# Editing a nanobody against L-rhamnose mutarotase

L-rhamnose mutarotase is a bacterial enzyme that interconverts the α and β forms of the sugar L-rhamnose. The binder here was a nanobody, a single antibody domain with three binding loops, CDR1 to CDR3.

Target sequence: MEIRNQESRISNSQEQSMFSRGLCMKLRPGCYAEYKRYHDELWPELAKSMSDNDVSMAIFRHGDRLFLHTAAPSEEHWARSRNVDVLDKWHEVMKALLETDENGEIIFDDLETAFEFGIFKD

Starting nanobody: QVQLQESGGGLVQAGDSLRLSCAASGRTVRFNAMGWFRQAPGKEREFVAASNGITYYADSVKGRFTISRNNAKNTVYLQMNSLKPEDTAVYYCVASNPLYGRIDGGSDGGKYWGQGTQVTVSS

Predicted structure:
């Protein structure tokens, strides 16, 4: 019977809920060098929180825009990586480097996903 | 501008259930967390529940309230069962920015607040 071949193909379908995300932010004038230095010298507690929860993150610059992609095995992994007290202090540092709205909140734009393949799709 | 709008509040009797909803509009982005605080007359605002992939509840509501979330719609719900007169409060929806915001931590910005919806539980 060929039922096993059919079930094998079905069972290999995407059943994992990979968490991934694209965001855009804007640098305040003249702030890229300081923004990059903070990330080159990422605070150890933030780095550990992300590595402990298998978070991957890349940030790309074009002009005054920053484009961030992050991925984690699940939304729970992402949530745990953000649940550290030091993030509040990091947030205040980032407010000084990134464009904010009239209420002083950093402006984020979601990036529409056009394509994902490999580990990001899973 | 991000705007949060609560709905579903009202006047009920002890033992009744209510379901609160909160939807985001305006310049919307998927939030890191969404949740609920409440404030009774003459009292400080207190945490009720939050969801960011993990659910959190204040001890006073555990087992009676259930938070759920629809991330595609930027909407959070609070199912409130077995309501008591001490649950009487204005319930506020809260959301945190997608990267740095925390609901249950910090006194700093990164939170967006709704206008509130009144829940009144008579004995």
């Amino acid at each position: 019977m060929e039922i096993r071949n059919q079930e094998s193909r079905i069972s290999n379908s995407q059943e994992q809920s990979m968490f991934s995300r694209g965001l855009c932010m804007k640098l305040r004038p003249g702030c890229y060098a300081e923004y990059k230095r903070y990330h080159d010298e990422l605070w150890p507690e933030l780095a550990k929180s992300m590595s402990d929860n298998d978070v991957s993150m890349a940030i790309f610059r074009h002009g005054d825009r920053l484009f961030l992609h992050t991925a984690a095995p699940s939304e729970e992994h992402w949530a745990r990586s953000r649940n550290v007290d030091v993030l509040d202090k990091w947030h205040e540092v980032m407010k000084a480097l990134l464009e904010t709205d009239e209420n002083g909140e950093i402006i984020f734009d979601d990036l529409e996903t056009a394509f994902e393949f490999g580990i990001f799709k899973d | 501008q991000v705007q949060l709008q609560e709905s579903g509040g009202g006047l009920v009797q002890a033992g009744d259930s209510l379901r609160l909803s909160c939807a985001a509009s305006g310049r919307t982005v998927r939030f890191n967390a969404m949740g609920w605080f409440r404030q009774a007359p003459g009292k400080e605002r207190e945490f009720v529940a939050a969801s960011n992939g993990i659910t959190y509840y204040a001890d006073s509501v555990k087992g009676r309230f259930t938070i759920s979330r629809n991330n595609a719609k930027n909407t959070v719900y609070l199912q409130m069962n077995s309501l008591k007169p001490e649950d009487t409060a204005v319930y506020y929806c809260v959301a945190s920015n997608p990267l740095y915001g925390r609901i249950d931590g910090g006194s700093d910005g990164g939170k967006y607040w709704g206008q509130g919806t009144q829940v009144t539980v008579s004995s």

The site spanned helical residues between Glu75 and Lys95, strand residues including Arg21, Leu23 and Leu68, and a loop from Asp101 to Asp110. Numbering runs sequentially along each chain, without an antibody scheme. All structures and outcomes below came from computer prediction, and real binding may differ. Each trial edited the working design, meaning the best nanobody up to that point.

Trial 1. R27K, in CDR1, left predicted affinity about the same. Lysine kept the salt bridge that arginine had made to the target's Asp109, suggesting that either positive side chain could serve. The edit was not kept.

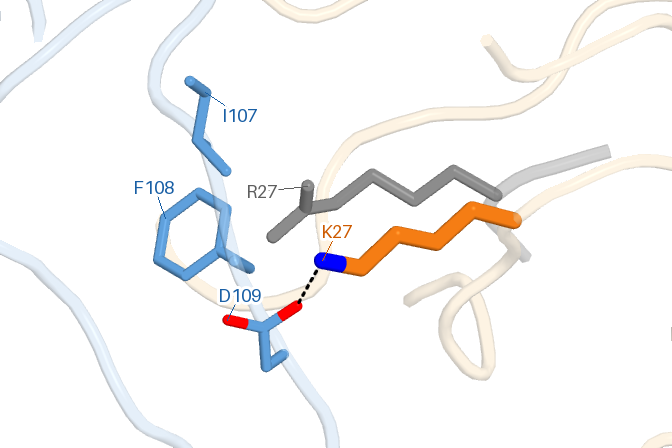
R27K beside the target's Ile107, Phe108 and Asp109, with the old side chain gray, the new one orange and target residues blue. Throughout, dashed lines are the polar contacts of just the one model drawn; a bond that most other predictions lack is treated as absent in the text.

Trial 2. With G105P in CDR3, computed binding held steady. Neither glycine nor proline made a lasting contact with the target, and the loop apparently tolerated the stiffer residue. Glycine stayed.

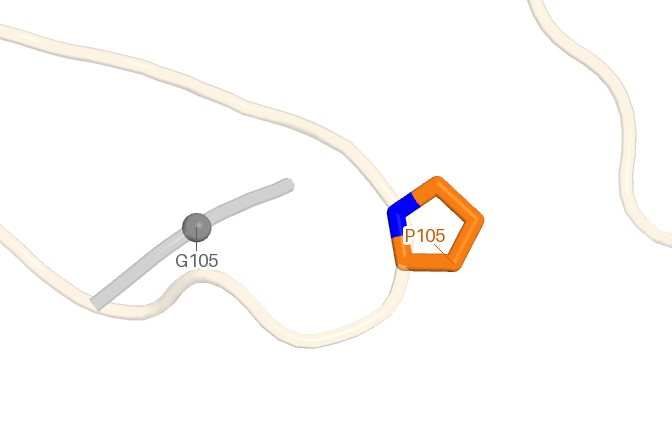
G105P in an overlay, with no target residue close enough to draw.

Trial 3. I54R in CDR2, with P98G, Y100F and G110S in CDR3, scored far below the working design. Ile54 had packed against the target's Glu76 and Ala79, Pro98 against Leu23 and Phe108, and Tyr100 against Trp90, His91, Met94, Ile106 and Phe108. Gly110 had made a backbone hydrogen bond to Glu105. The variant could not be placed reliably, so its contacts were unknown, and no single edit could be blamed.

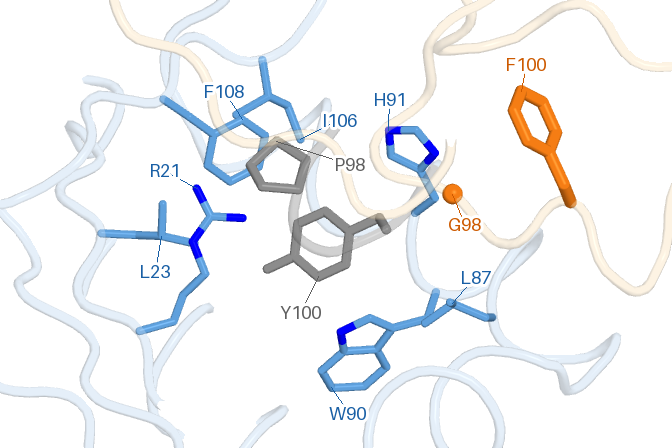
Y100F and P98G overlaid near the target's Leu23, Trp90, His91 and Phe108.

Trial 4. Predicted affinity decreased with R27S, Y56N, Y100F and G109M, spread over all three loops. Ser27 lost the salt bridge to the target's Asp109, and Asn56 gave up a faint contact with Asn83. Phe100 preserved tyrosine's packing, while Met109 gained packing on the helix from Asp88 to Lys95. The missing salt bridge may have outweighed that gain, though it was not tested alone.

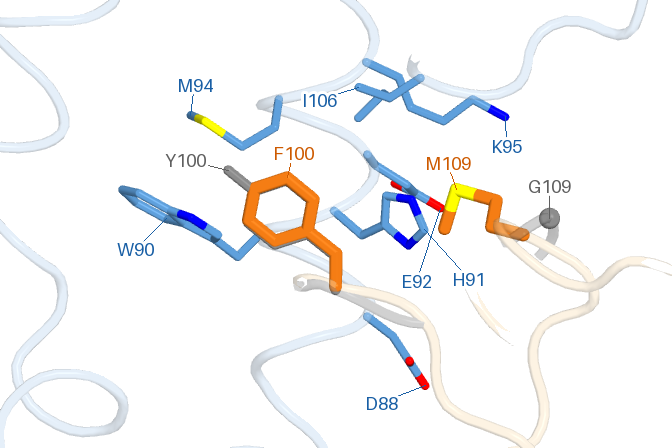
Y100F and G109M by the target's Asp88, Trp90, His91, Met94 and Lys95.

Trial 5. R102Y, in CDR3, scored level with the working design. Arginine's salt bridges to the target's Asp85 and Asp88 gave way to tyrosine packing on Asn83, which also gained hydrogen bonds from the binder's Asn52 and Tyr56. These may have offset the losses, and exposed salt bridges often contribute little because water competes for the charges. The edit was not adopted.

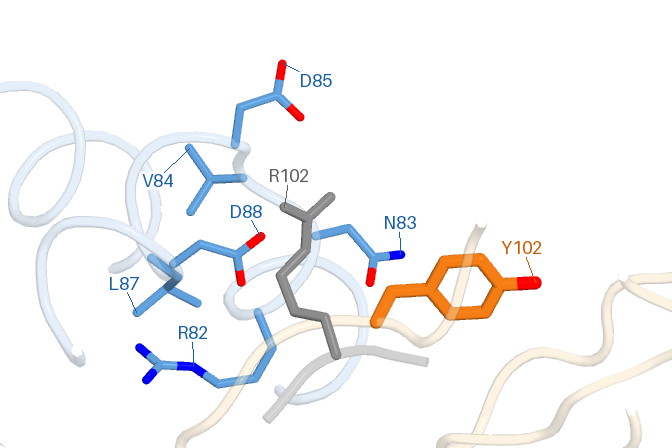
R102Y near the target's Asn83, Asp85 and Asp88.

Trial 6. P98Y, in CDR3, sent computed binding sharply down. Proline had rested on the target's Leu23 and Phe108. Tyrosine instead packed on His91 and Ile106 and hydrogen-bonded to Lys95 and Glu105, while CDR1 lost contacts with Arg21 and Asp110. The large ring probably could not fit proline's place, and the loop may also have missed proline's rigidity.

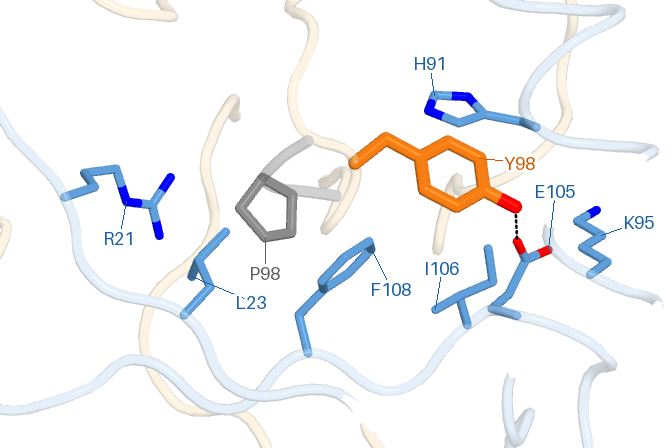
P98Y among the target's Leu23, His91, Lys95, Glu105 and Phe108.

Trial 7. G105T made no real difference to predicted affinity and was not kept. Threonine, like proline before it, found no steady partner on the target, so this CDR3 position seemed to matter little.

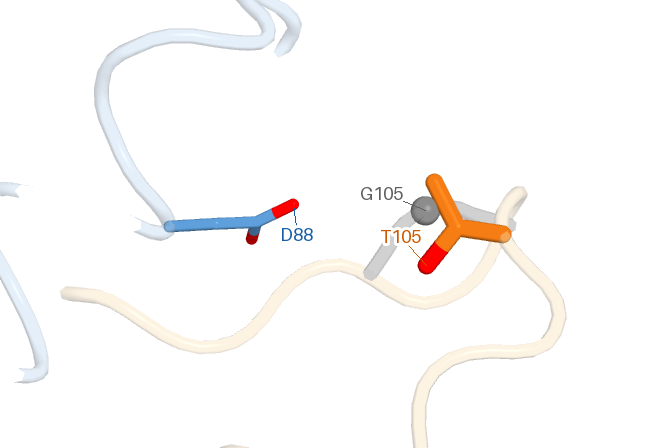
G105T with the target's Asp88.

Trial 8. The modelled interface improved with D108T in CDR3, and this became the working design. Neither residue touched the target steadily, so direct contacts did not explain the gain. One possibility is that removing a negative charge eased repulsion from the target's nearby Asp88 and Glu92.

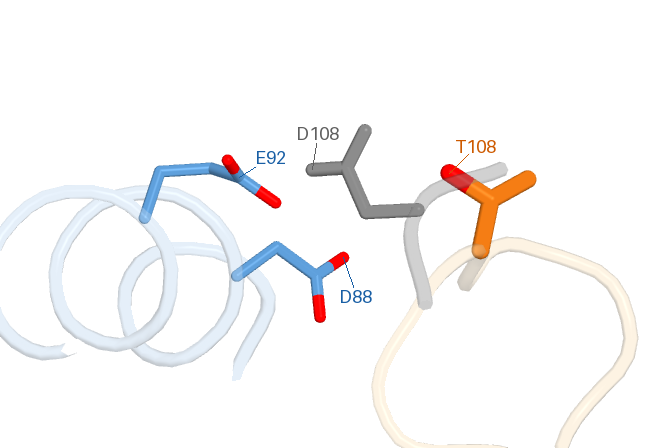
D108T near the target's Asp88 and Glu92.

Trial 9. F31Y, in CDR1, decreased predicted affinity steeply. Phenylalanine had only grazed the target's Arg21, whereas tyrosine packed on it and made a backbone hydrogen bond. However, the binder's Arg30 lost its backbone hydrogen bonds to Arg21 and Asp110, and Val29 came off Asp110. One added hydroxyl seemed to have pulled the loop out of position.

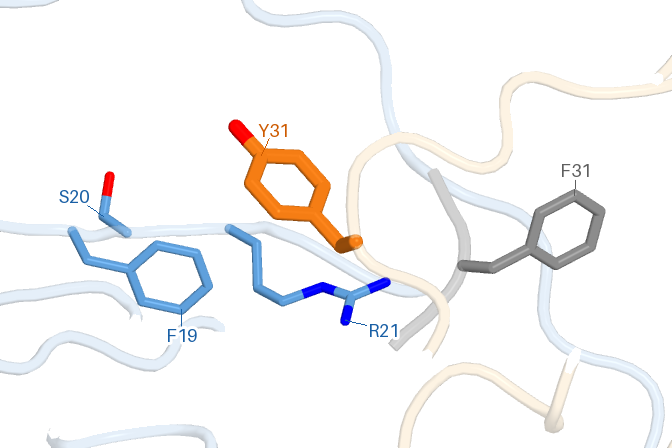
F31Y overlaid beside the target's Phe19, Ser20 and Arg21.

Trial 10. V29N, N52S, N97F and G106A, across all three loops, scored far below the working design. Val29 had packed on the target's Asp110 and Asn52 on Ala79. Asn97 had hydrogen-bonded to His91 and packed on Phe108, and Gly106 had brushed Asp88. No trustworthy arrangement emerged for the variant, leaving the cause unresolved.

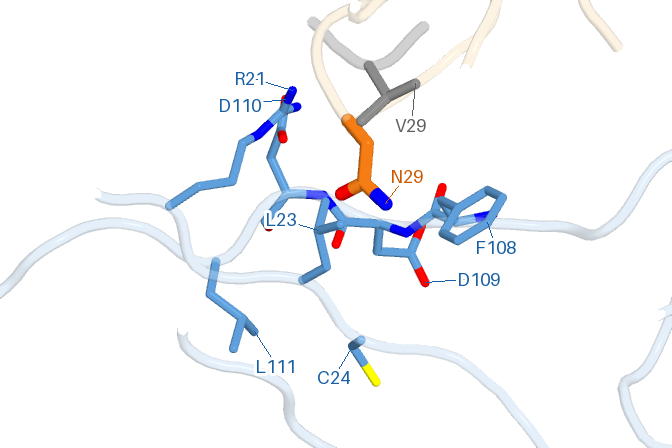
V29N overlaid near the target's Phe108, Asp109 and Asp110.

Trial 11. Computed binding went down with G110I in CDR3. Glycine's backbone hydrogen bond to the target's Glu105 disappeared, and isoleucine made no stable contact, although the binder's Lys111 now packed on Glu105. A branched side chain may have resisted a backbone shape that glycine adopts easily.

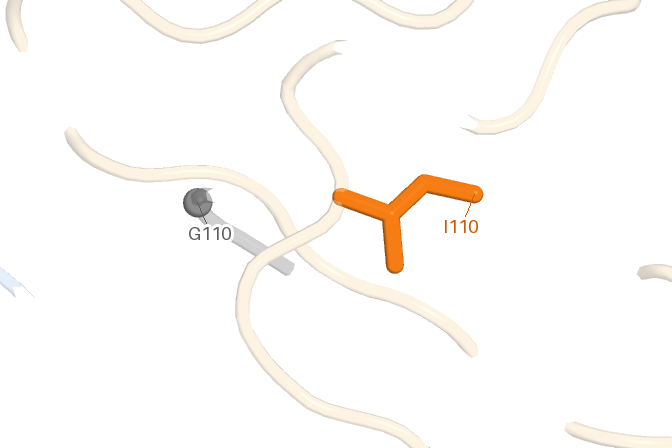
G110I in an overlay, with no target residue within drawing range.

Trial 12. With I54L in CDR2 and P98A, G106K and Y112E in CDR3, the modelled interface deteriorated greatly. Leu54 kept the target's Glu76 but lost Ala79, Ala98 still packed on Leu23 and Phe108, and Lys106 found no partner. Glu112 put a negative charge beside the target's Asp101, and the binder's Gly110 lost its bond to Glu105. Repulsion and a looser loop were both plausible, but could not be separated.

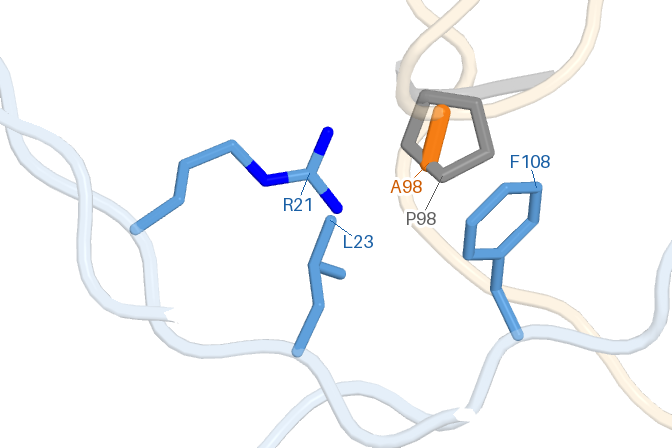
P98A with the target's Arg21, Leu23 and Phe108.

Trial 13. G106A, G110A, K111T and Y112D, all in CDR3, brought a large decrease in predicted affinity. Apart from Gly110's hydrogen bond to the target's Glu105, the original residues had made only light contacts. The new complex was too uncertain to inspect. Losing two glycines and making this stretch more negative beside an acidic target loop may both have contributed.

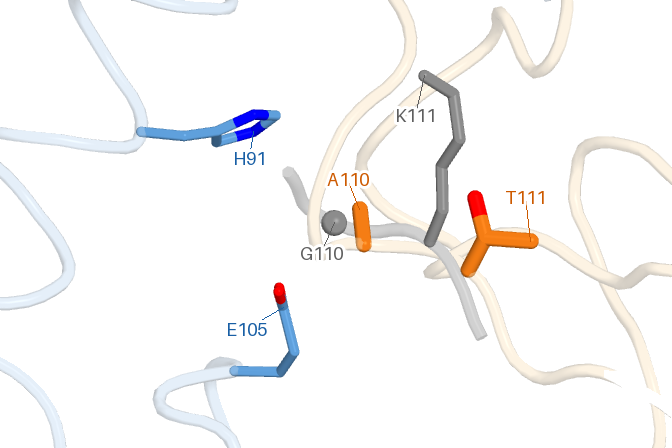
G110A and K111T near the target's His91 and Glu105.

Trial 14. Y112L on its own scored below the working design. At the end of CDR3, tyrosine had lightly touched the target's Asp101, Glu105 and Ile106, while leucine made no steady contact. Since leucine is uncharged, the result suggested that tyrosine's reach or hydroxyl mattered in its own right.

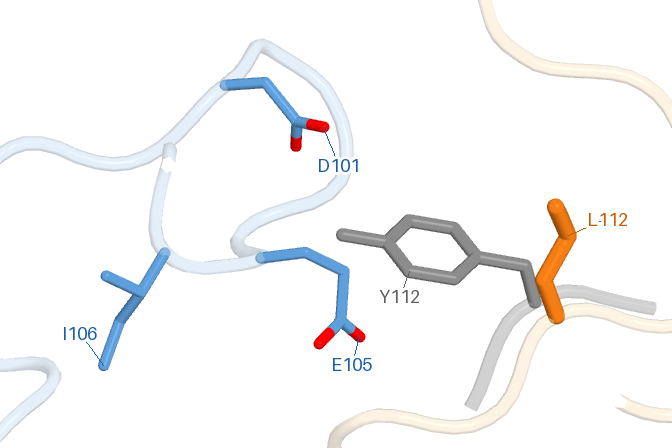
Y112L beside the target's Asp101, Glu105 and Ile106.

Trial 15. V29A in CDR1, with N97P, R102K and D104V in CDR3, increased predicted affinity and gave a new working design. Valine had packed on the target's Asp110, and the smaller Ala29 also settled against Phe108 and Asp109. Pro97 kept the packing on Phe108 but gave up the hydrogen bond to His91. Lys102 traded both salt bridges for packing on Asn83, while Val104 made no steady contact. The binder's Tyr56 gained a hydrogen bond to Asn83, and its Gly110 lost the one to Glu105. A closer fit, a stiffer loop and one fewer negative charge could all have helped, but none was isolated.

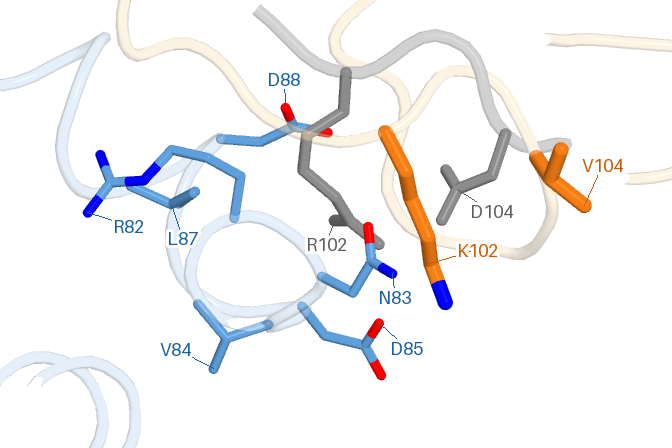
R102K and D104V near the target's Asn83, Asp85 and Asp88.

Trial 16. After G101V in CDR3, computed binding went down a long way. Glycine had lain lightly against the target's Arg82 and Leu87, while valine only skimmed Asp88. Three hydrogen bonds of the working design vanished: from the binder's Tyr56 to Asn83, Tyr100 to the Ile106 backbone, and Thr108 to Asp88. The added bulk probably reshaped the loop.

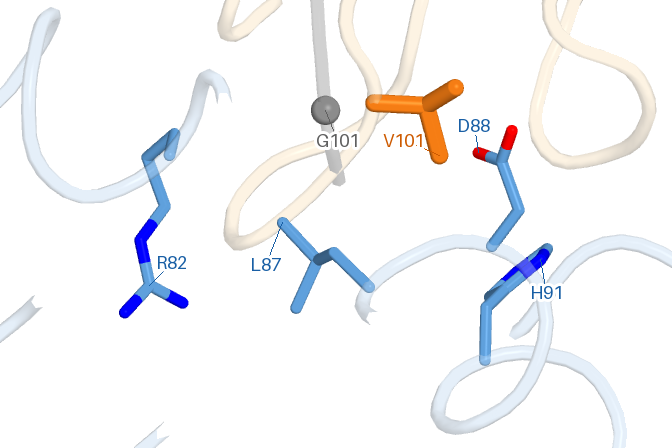
G101V among the target's Arg82, Leu87, Asp88 and His91.

Trial 17. P98D, L99W, G101F and S107R, all in CDR3, scored far below the working design. Pro98 and Leu99 had covered the target's Leu23, Leu68, Trp78 and Phe108 between them, while Gly101 made slight contact and Ser107 nothing steady. The variant had no dependable placement. A charge and two large rings probably suited this snug, oily patch poorly, though that remained an inference.

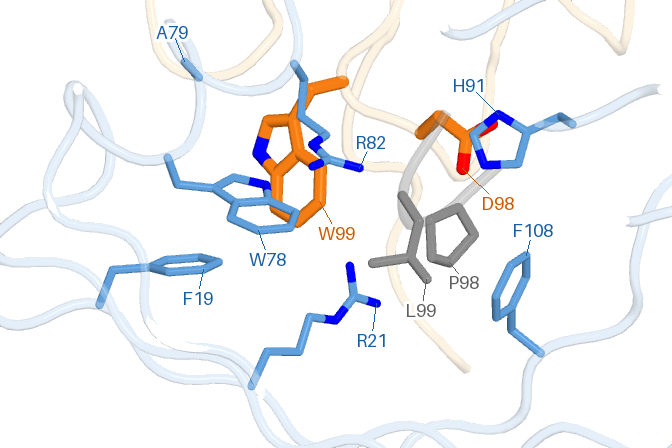
L99W and P98D overlaid near the target's Arg21, Trp78, Arg82 and Phe108.

The best design overall came from trial 15 and carried V29A, N97P, R102K, D104V and D108T. It scored above the starting nanobody, and its interface was predicted with confidence.

Final nanobody: QVQLQESGGGLVQAGDSLRLSCAASGRTARFNAMGWFRQAPGKEREFVAASNGITYYADSVKGRFTISRNNAKNTVYLQMNSLKPEDTAVYYCVASPPLYGKIVGGSTGGKYWGQGTQVTVSS

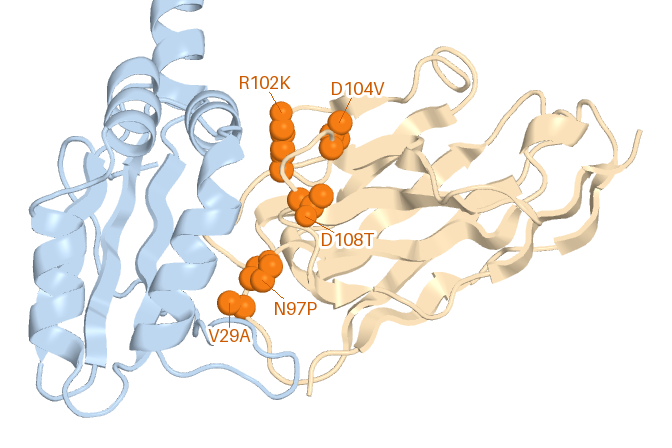
The final complex, with the target pale blue, the binder pale orange and side chains that differ from the start as orange spheres.

Against this target, the predictions favored a compact hydrophobic CDR3 core. Pro97, Pro98 and Leu99 covered the patch formed by the target's Leu23, Leu68, Trp78 and Phe108. An aromatic residue at binder position 100 lay against His91 and Ile106, followed by glycine at 101.

Around that core, the favored design had a positive residue at 27 facing the target's Asp109, a small one at 29, and phenylalanine at 31 alongside Arg30's backbone bonds to Arg21 and Asp110. In CDR2, Ile54 packed on Glu76 and Ala79, and Tyr56 hydrogen-bonded to Asn83. Late in CDR3, the predictions preferred neutral threonine at 108 near the target's Asp88, glycine at 110, and tyrosine at 112 against Asp101 and Glu105. Position 105 was tolerant, and the salt bridges from 102 were dispensable.

The predictions disfavored extra bulk at binder positions 31, 98, 101 and 110, and probably negative charge facing the target's acidic rim. New contacts at one position were often a poor trade when neighboring residues lost theirs.